The target is a secretory phospholipase A2, a phospholipid-cleaving enzyme, from the fungal group Leotiomyceta.

Target sequence: MKLSVLLALGASSLAAAAPAATACDCGAAVTDRLLFSSSISTFQAARNALNPPCCDWSSDNCSSSPDKPRGYDFIPSCQRHDYGYRNGKRLNRFTEDYRKKVDDNFKADLYNYCSQFSGLESWKGVECRRYADIYYFFVRECGDGDCP

Starting design, a 93-residue minibinder: MTLKEALQIILEIFFEHMNRQPNGDEYPFDPDDYLDYLDRVDDADDDEAFDPAFNFMERYGGGNRRFSRFYRMYKKVLRYVKREYDDDRRRRR

Co-folded model of the target and the binder:
Amino acid sequence: MKLSVLLALGASSLAAAAPAATACDCGAAVTDRLLFSSSISTFQAARNALNPPCCDWSSDNCSSSPDKPRGYDFIPSCQRHDYGYRNGKRLNRFTEDYRKKVDDNFKADLYNYCSQFSGLESWKGVECRRYADIYYFFVRECGDGDCP
Amino acid sequence: MTLKEALQIILEIFFEHMNRQPNGDEYPFDPDDYLDYLDRVDDADDDEAFDPAFNFMERYGGGNRRFSRFYRMYKKVLRYVKREYDDDRRRRR
């Protein structure tokens, strides 16, 4: 059961809205903020709360690639990448320029995740970024759905 | 990252993903075969490592129609990585 749907029903007199969730805005400004101007943890919190509930929050995590290569948890970054693609398509914004921006942010998200490895574990940071580069190549070459 | 390192990671991801599919027991990869191709990639000069990596994909991609889309994706990514490596060498010249 979605908590945000219940809260939206409880405050329905303040907004005009779609059937299941009143006053719901998942337009270009909202999606751009969550994609490009929010930390991954802020994005994850919004996703976990399904807030706004009218966004397409669906994800197959890292798709045709492992979710946790060598134990590196790429799931949150893959989920934000899915969010960018699916909502870009929903909003009829999925141009090649937009796709490139989402893909570049995916690489940045992965690199930020990899930056946690320092000191005696700095070798993991190097390994992690090598995998991040390969995952970026996958989405650049195949992310528009043209791969057989 | 060198071309060999990139190709080795792609082979690893391919091997892991294929063996961990929901029906992976139905279509398991032979780990000795995978290790042999990794050795061939490692033994090759960096600019010659593409062929053994691509041949591994051809060996499994051509013979397994349930995964043909997946194999074509990985082969396409291998070619992309080779192209980016070649372009990067040209820029450094």
């Amino acid at each position: 059961m979605k908590l945000s749907v219940l809260l939206a029903l409880g405050a329905s007199s303040l907004a005009a809205a779609a059937p299941a969730a009143t006053a719901c805005d998942c337009g270009a400004a909202v999606t751009d903020r969550l994609l490009f101007s929010s930390s991954i943890s802020t994005f994850q919190a919004a996703r976990n709360a399904l807030n706004p509930p009218c966004c397409d929050w669906s994800s197959d995590n890292c798709s045709s690639s492992p979710d946790k290569p060598r134990g590196y948890d790429f799931i949150p970054s893959c989920q934000r990448h899915d969010y960018g693609y699916r909502n870009g398509k929903r909003l009829n914004r999925f141009t090649e320029d937009y796709r490139k921006k989402v893909d570049d942010n995916f690489k940045a998200d992965l690199y930020n995740y990899c930056s946690q490895f320092s000191g005696l574990e700095s070798w993991k940071g190097v390994e992690c970024r090598r995998y991040a580069d390969i995952y970026y190549f996958f989405v650049r070459e195949c992310g528009d759905g043209d791969c057989p | 990252m060198t071309l060999k390192e990139a190709l080795q990671i792609i082979l690893e991801i391919f091997f892991e993903h294929m063996n961990r599919q929901p029906n992976g027991d139905e279509y398991p990869f032979d780990p000795d075969d995978y290790l042999d191709y990794l050795d061939r990639v490692d033994d090759a000069d960096d600019d010659e490592a593409f062929d053994p990596a691509f041949n591994f994909m051809e060996r499994y991609g051509g013979g397994n129609r349930r995964f043909s889309r997946f194999y074509r994706m990985y082969k396409k990514v291998l070619r992309y990585v080779k192209r980016e490596y070649d372009d990067d060498r040209r820029r450094r010249r």

The site combines a helical stretch of the target, R130 to C142, with loop residues S63 to P66, R70, and G145 to P148. The binder faces it with helices 1 and 4, and every mutation below is in the binder. Nothing here was measured: structures and binding effects alike are computational predictions.

Is E16->Q with Y80->R harmful or helpful? Prediction: neither, apparently. In helix 1, Q16 rests against the target's P66 just as the glutamate did. In helix 4, R80 gives up the tyrosine's contact with the target's F137 but forms a salt bridge to E141, perhaps an even trade. The starting design remains the running best.

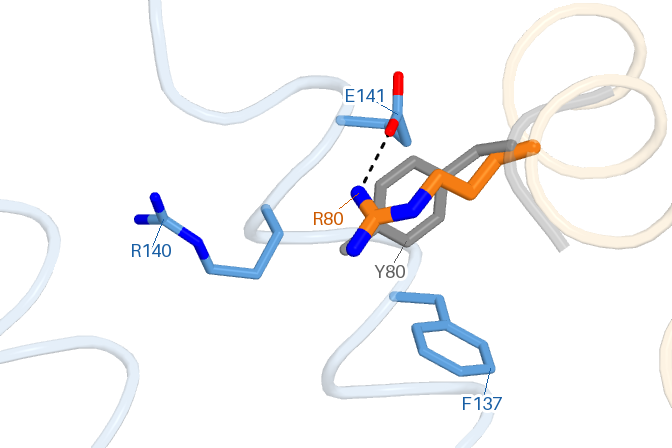
Y80->R beside the target's F137, R140 and E141, with the old side chain gray, the new one orange and target residues blue. Only one of the repeated predictions is pictured each time, with dashes for its possible hydrogen bonds; some don't hold up in repeat predictions, and the text doesn't count them.

How would Y74->T and V77->A change the binder's engagement with the target? Prediction: they weaken it. Y74 hydrogen-bonds to the backbone of the target's S64 and lies against F138, whereas threonine loses the bond and only grazes the ring. A77 keeps F138 but no longer reaches E141. Shrinking both side chains probably leaves this part of helix 4 loosely fitted, and neither mutation is kept.

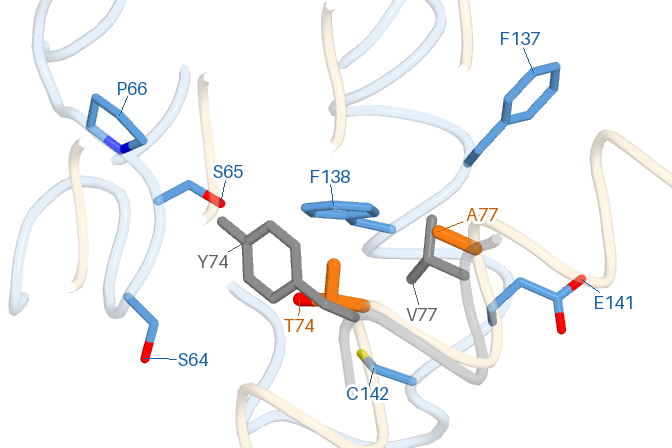
V77->A and Y74->T near the target's S64, F138 and E141.

Do I9->M and R72->F reduce binding to the target? Prediction: yes, sharply. In the running best, I9 nestles among the target's R130, Y131 and I134, while R72 touches P148. The variant cannot be placed on the target with any confidence, so there are no new contacts to explain the loss. It is dropped.

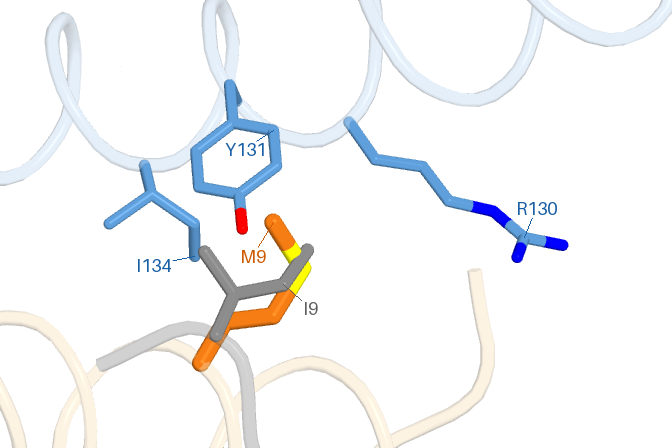
I9->M with the target's R130, Y131 and I134.

Is binding lower or higher after E12->A and Y80->Q? Prediction: lower. E12 in helix 1 forms a salt bridge with the target's R70 and a hydrogen bond with Y131, and alanine can make neither. Q80 loses F137 and only brushes E141. Both helices give up contacts, so either mutation could be responsible, and the starting design stands.

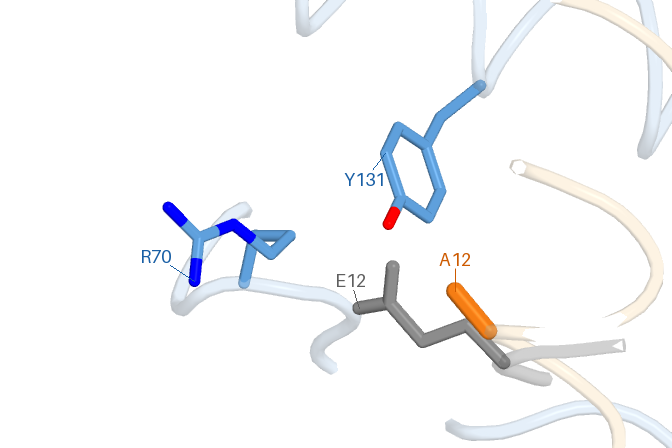
E12->A next to the target's R70 and Y131.

Say we engineered Y80->R and V81->A into the binder. Gain, loss, or no real change in binding? Prediction: gain. This time R80 forms its salt bridge to the target's E141 while also lying along F137, despite coming close to the positively charged R140. A81 still touches F137, and the binder's V77 and E84 now reach that ring too. Since Y80->R brought no gain alongside E16->Q, the smaller alanine may be letting helix 4 settle around F137, though V81->A is never tested alone. This variant becomes the running best.

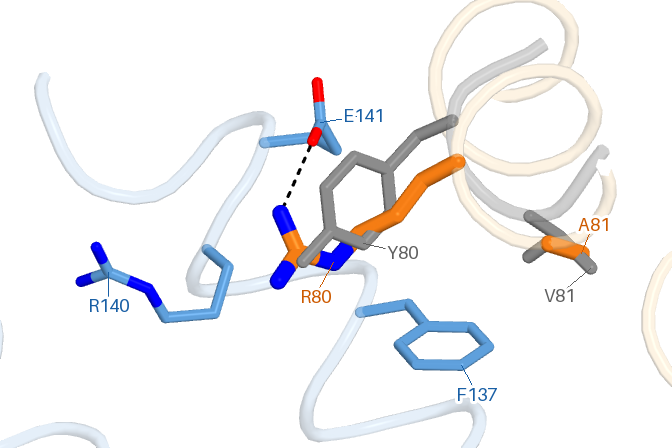
Y80->R and V81->A by the target's F137, R140 and E141.

Is Y74->R with E84->K harmful or helpful? Prediction: very harmful, apparently. The mutations replace the tyrosine that meets the target's S64 and F138, and the glutamate that touches F137. No reliable bound structure emerges. Extra positive charge beside these aromatic rings may be a poor fit, but that is conjecture, and both mutations are discarded.

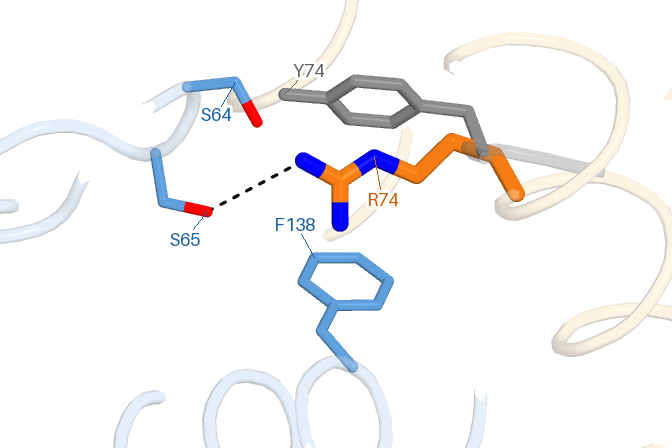
Y74->R near the target's S64, S65 and F138.

How would I13->M and R69->M change the binder's engagement with the target? Prediction: they weaken it greatly. I13 sits between the target's loop (S65, P66) and helix (Y131, I134, Y135, F138). Methionine retains these partners except Y131, while M69 picks up P148, which the arginine was not consistently touching. Such modest shifts do not account for so large a loss. The running best is unchanged.

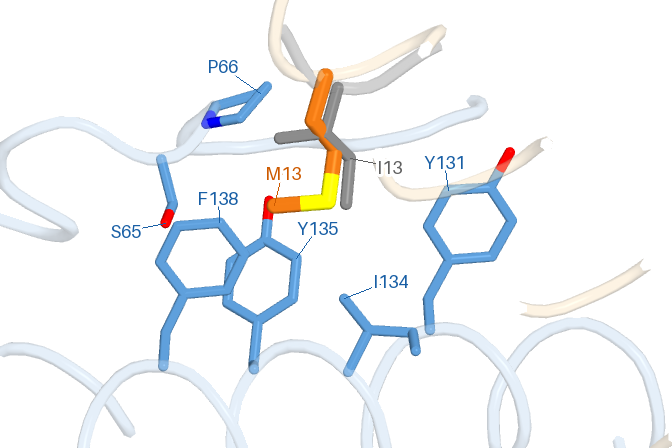
I13->M among the target's S65, P66, Y131, I134, Y135 and F138.

Do R80->L and R83->Y reduce binding to the target? Prediction: yes, by a wide margin. Both arginines form salt bridges with the target's E141. L80 merely touches that glutamate, Y83 makes no lasting contact, and the binder's negatively charged E84 ends up near it. Losing both positive partners and gaining a repulsive neighbor is a plausible cause, and the arginines stay.

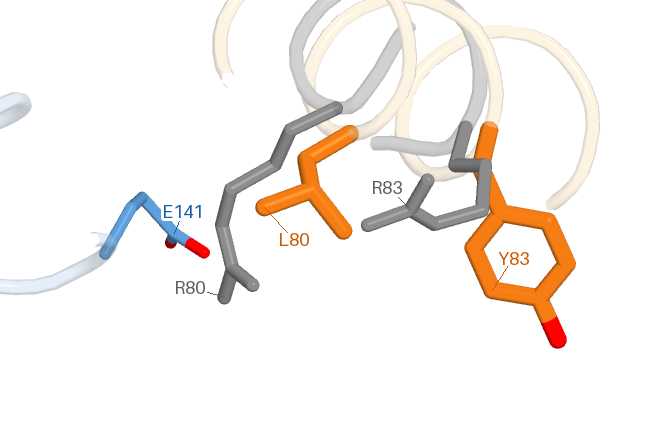
R80->L and R83->Y at the target's E141, with the old binder laid onto the new pose.

Is binding lower or higher after R69->I and R83->G? Prediction: much lower. I69 offers only a glancing touch to the target's P148. G83 removes a salt bridge to E141, and nearby R80 slips off F137. Glycine also tends to destabilize helices, which may add to the cost. The variant is set aside.

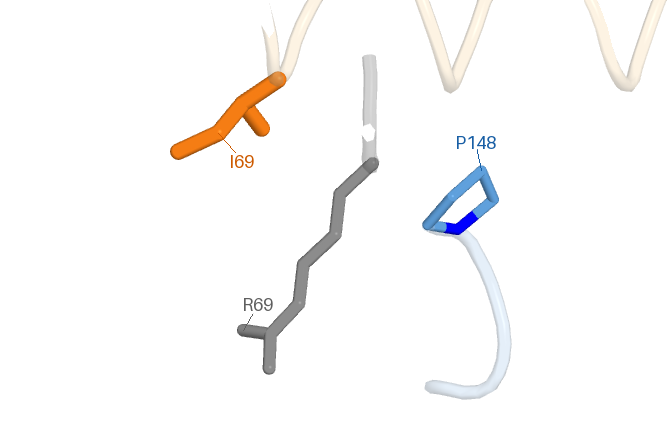
R69->I beside the target's P148.

Say we engineered E12->Y and V77->T into the binder. Gain, loss, or no real change in binding? Prediction: a large loss. Y12 lies against the target's R70 and Y131 but lacks the glutamate's salt bridge and hydrogen bond. T77 keeps F138 and loses F137, bringing a hydroxyl into a nonpolar patch. Either mismatch could matter, and neither mutation is carried forward.

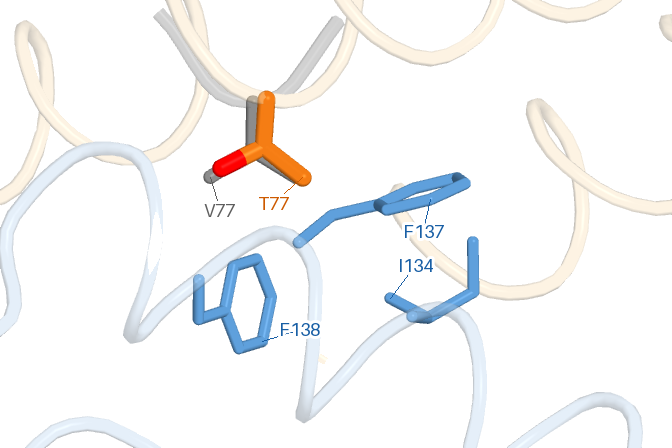
V77->T facing the target's I134, F137 and F138.

Is M73->I with R80->M harmful or helpful? Prediction: strongly harmful, apparently. The long, flexible M73 spans the target's S64, F138, C142 and C147, whereas the shorter, branched isoleucine reaches only C142. M80 touches E141 but has no charge to pair with it, and R83 loses its salt bridge there as well. Helix 4 seems to loosen in two places, and the running best holds.

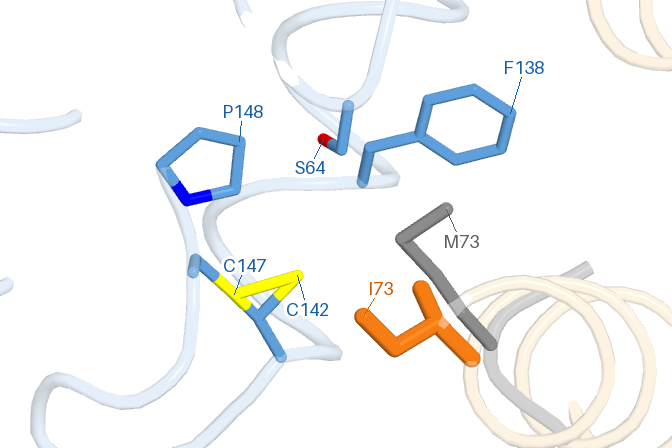
M73->I with the target's S64, F138, C142, C147 and P148.

How would E12->D and M18->L change the binder's engagement with the target? Prediction: they weaken it severely. Aspartate keeps the negative charge and the hydrogen bond to the target's Y131, but the salt bridge to R70 disappears, presumably because the side chain is a carbon shorter. Position 18 stays clear of the target with either residue, though it could affect the binder's fold. Both mutations are left behind.

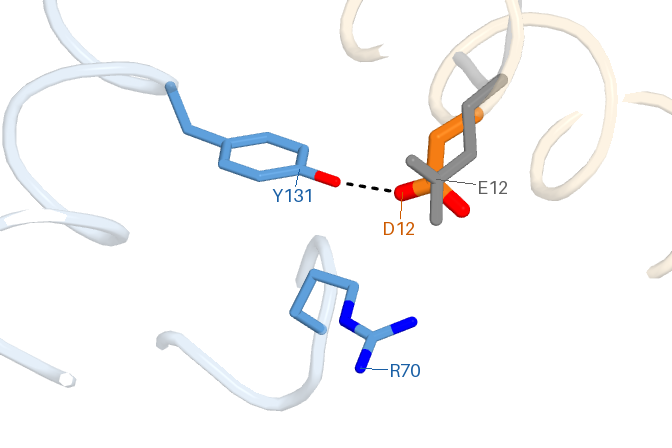
E12->D near the target's R70 and Y131.

Do I13->L and R80->Y reduce binding to the target? Prediction: yes, they reduce it. L13 retains the target's P66, Y131 and Y135 but loses S65, I134 and F138, suggesting that shape matters here as well as hydrophobicity. The restored Y80 covers F137, R140 and E141 without the salt bridge. The running best keeps I13 and R80.

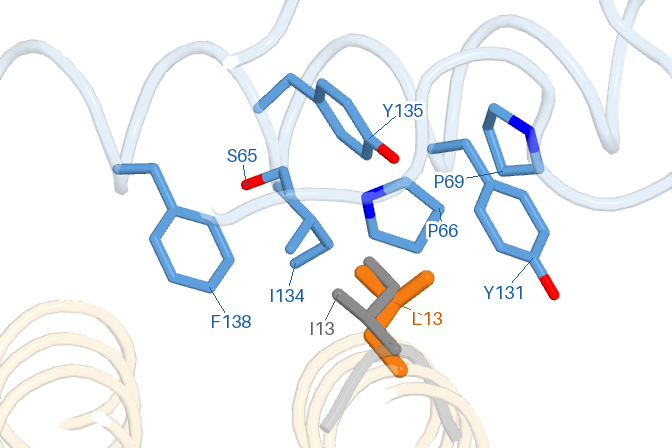
I13->L amid the target's S65, P66, Y131, I134, Y135 and F138.

Is binding lower or higher after R69->K and V77->L? Prediction: far lower. Neither arginine nor lysine at 69 holds a stable contact. L77 meets the target's F137 and F138 as valine did, yet the binder's I13 and Y74 both lose F138. The bulkier leucine may be crowding them away from the ring. This variant is not kept.

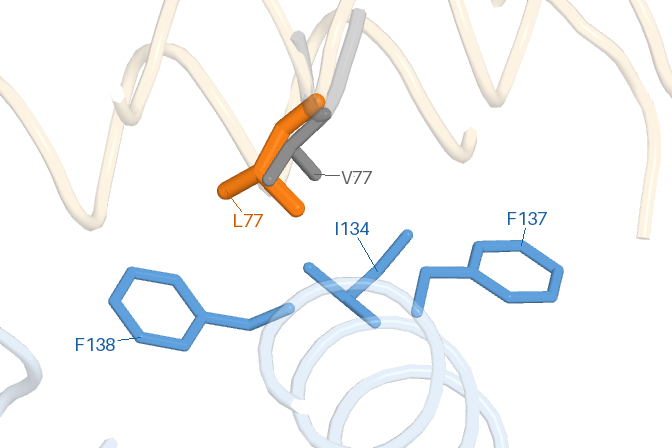
V77->L against the target's I134, F137 and F138.

Say we engineered H17->M and Y37->M into the binder. Gain, loss, or no real change in binding? Prediction: gain. H17 touches the target's S64 and hydrogen-bonds to its backbone. Methionine gives up that bond but stretches along S64, S65 and P66, and the broader coverage of the loop may more than compensate. Position 37, in helix 2, is away from the target before and after, although an indirect contribution cannot be excluded. Both mutations join the running best.

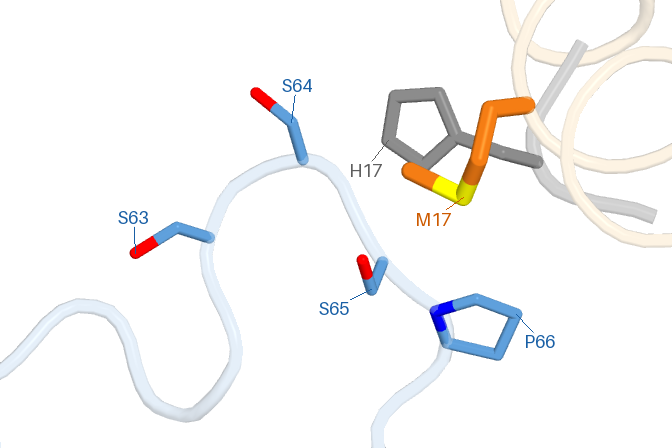
H17->M along the target's S63, S64, S65 and P66.

That variant is the best overall. It carries H17->M, Y37->M, Y80->R and V81->A, has a confidently modelled interface, and is predicted to bind far better than the starting design.

Final design: MTLKEALQIILEIFFEMMNRQPNGDEYPFDPDDYLDMLDRVDDADDDEAFDPAFNFMERYGGGNRRFSRFYRMYKKVLRRAKREYDDDRRRRR

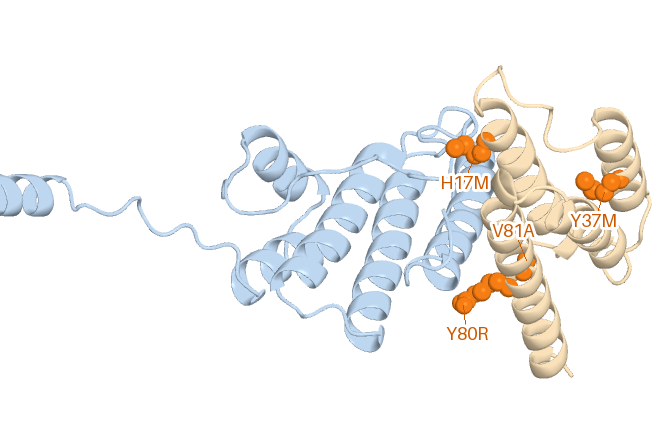
The whole final complex, with the target pale blue, the binder pale orange and side chains that differ from the start as orange spheres.

So what does this target want? Mutations came in pairs, so lessons about single positions are inferences, but the predictions favor a closely fitted nonpolar center with charged partners at its edges. On binder helix 1, that means isoleucines at 9 and 13 against the target's helix, and a flexible methionine at 17 along the S64 to P66 loop. On helix 4, it means methionine at 73 reaching toward the target's C142 and C147, tyrosine at 74 and valine at 77 against F138, and a small alanine at 81 beside F137, accompanied by R80.

At the edges, the predictions favor a full-length glutamate at binder position 12 for the target's R70 and Y131, and arginines at 80 and 83 for E141. The binder's E5 also pairs with the target's R130, though it is never varied. The changes to avoid are stripping those tested charges, shortening E12, and treating similar side chains as interchangeable in the center: every variant that alters I9, I13, M73, Y74 or V77 is predicted to bind less well.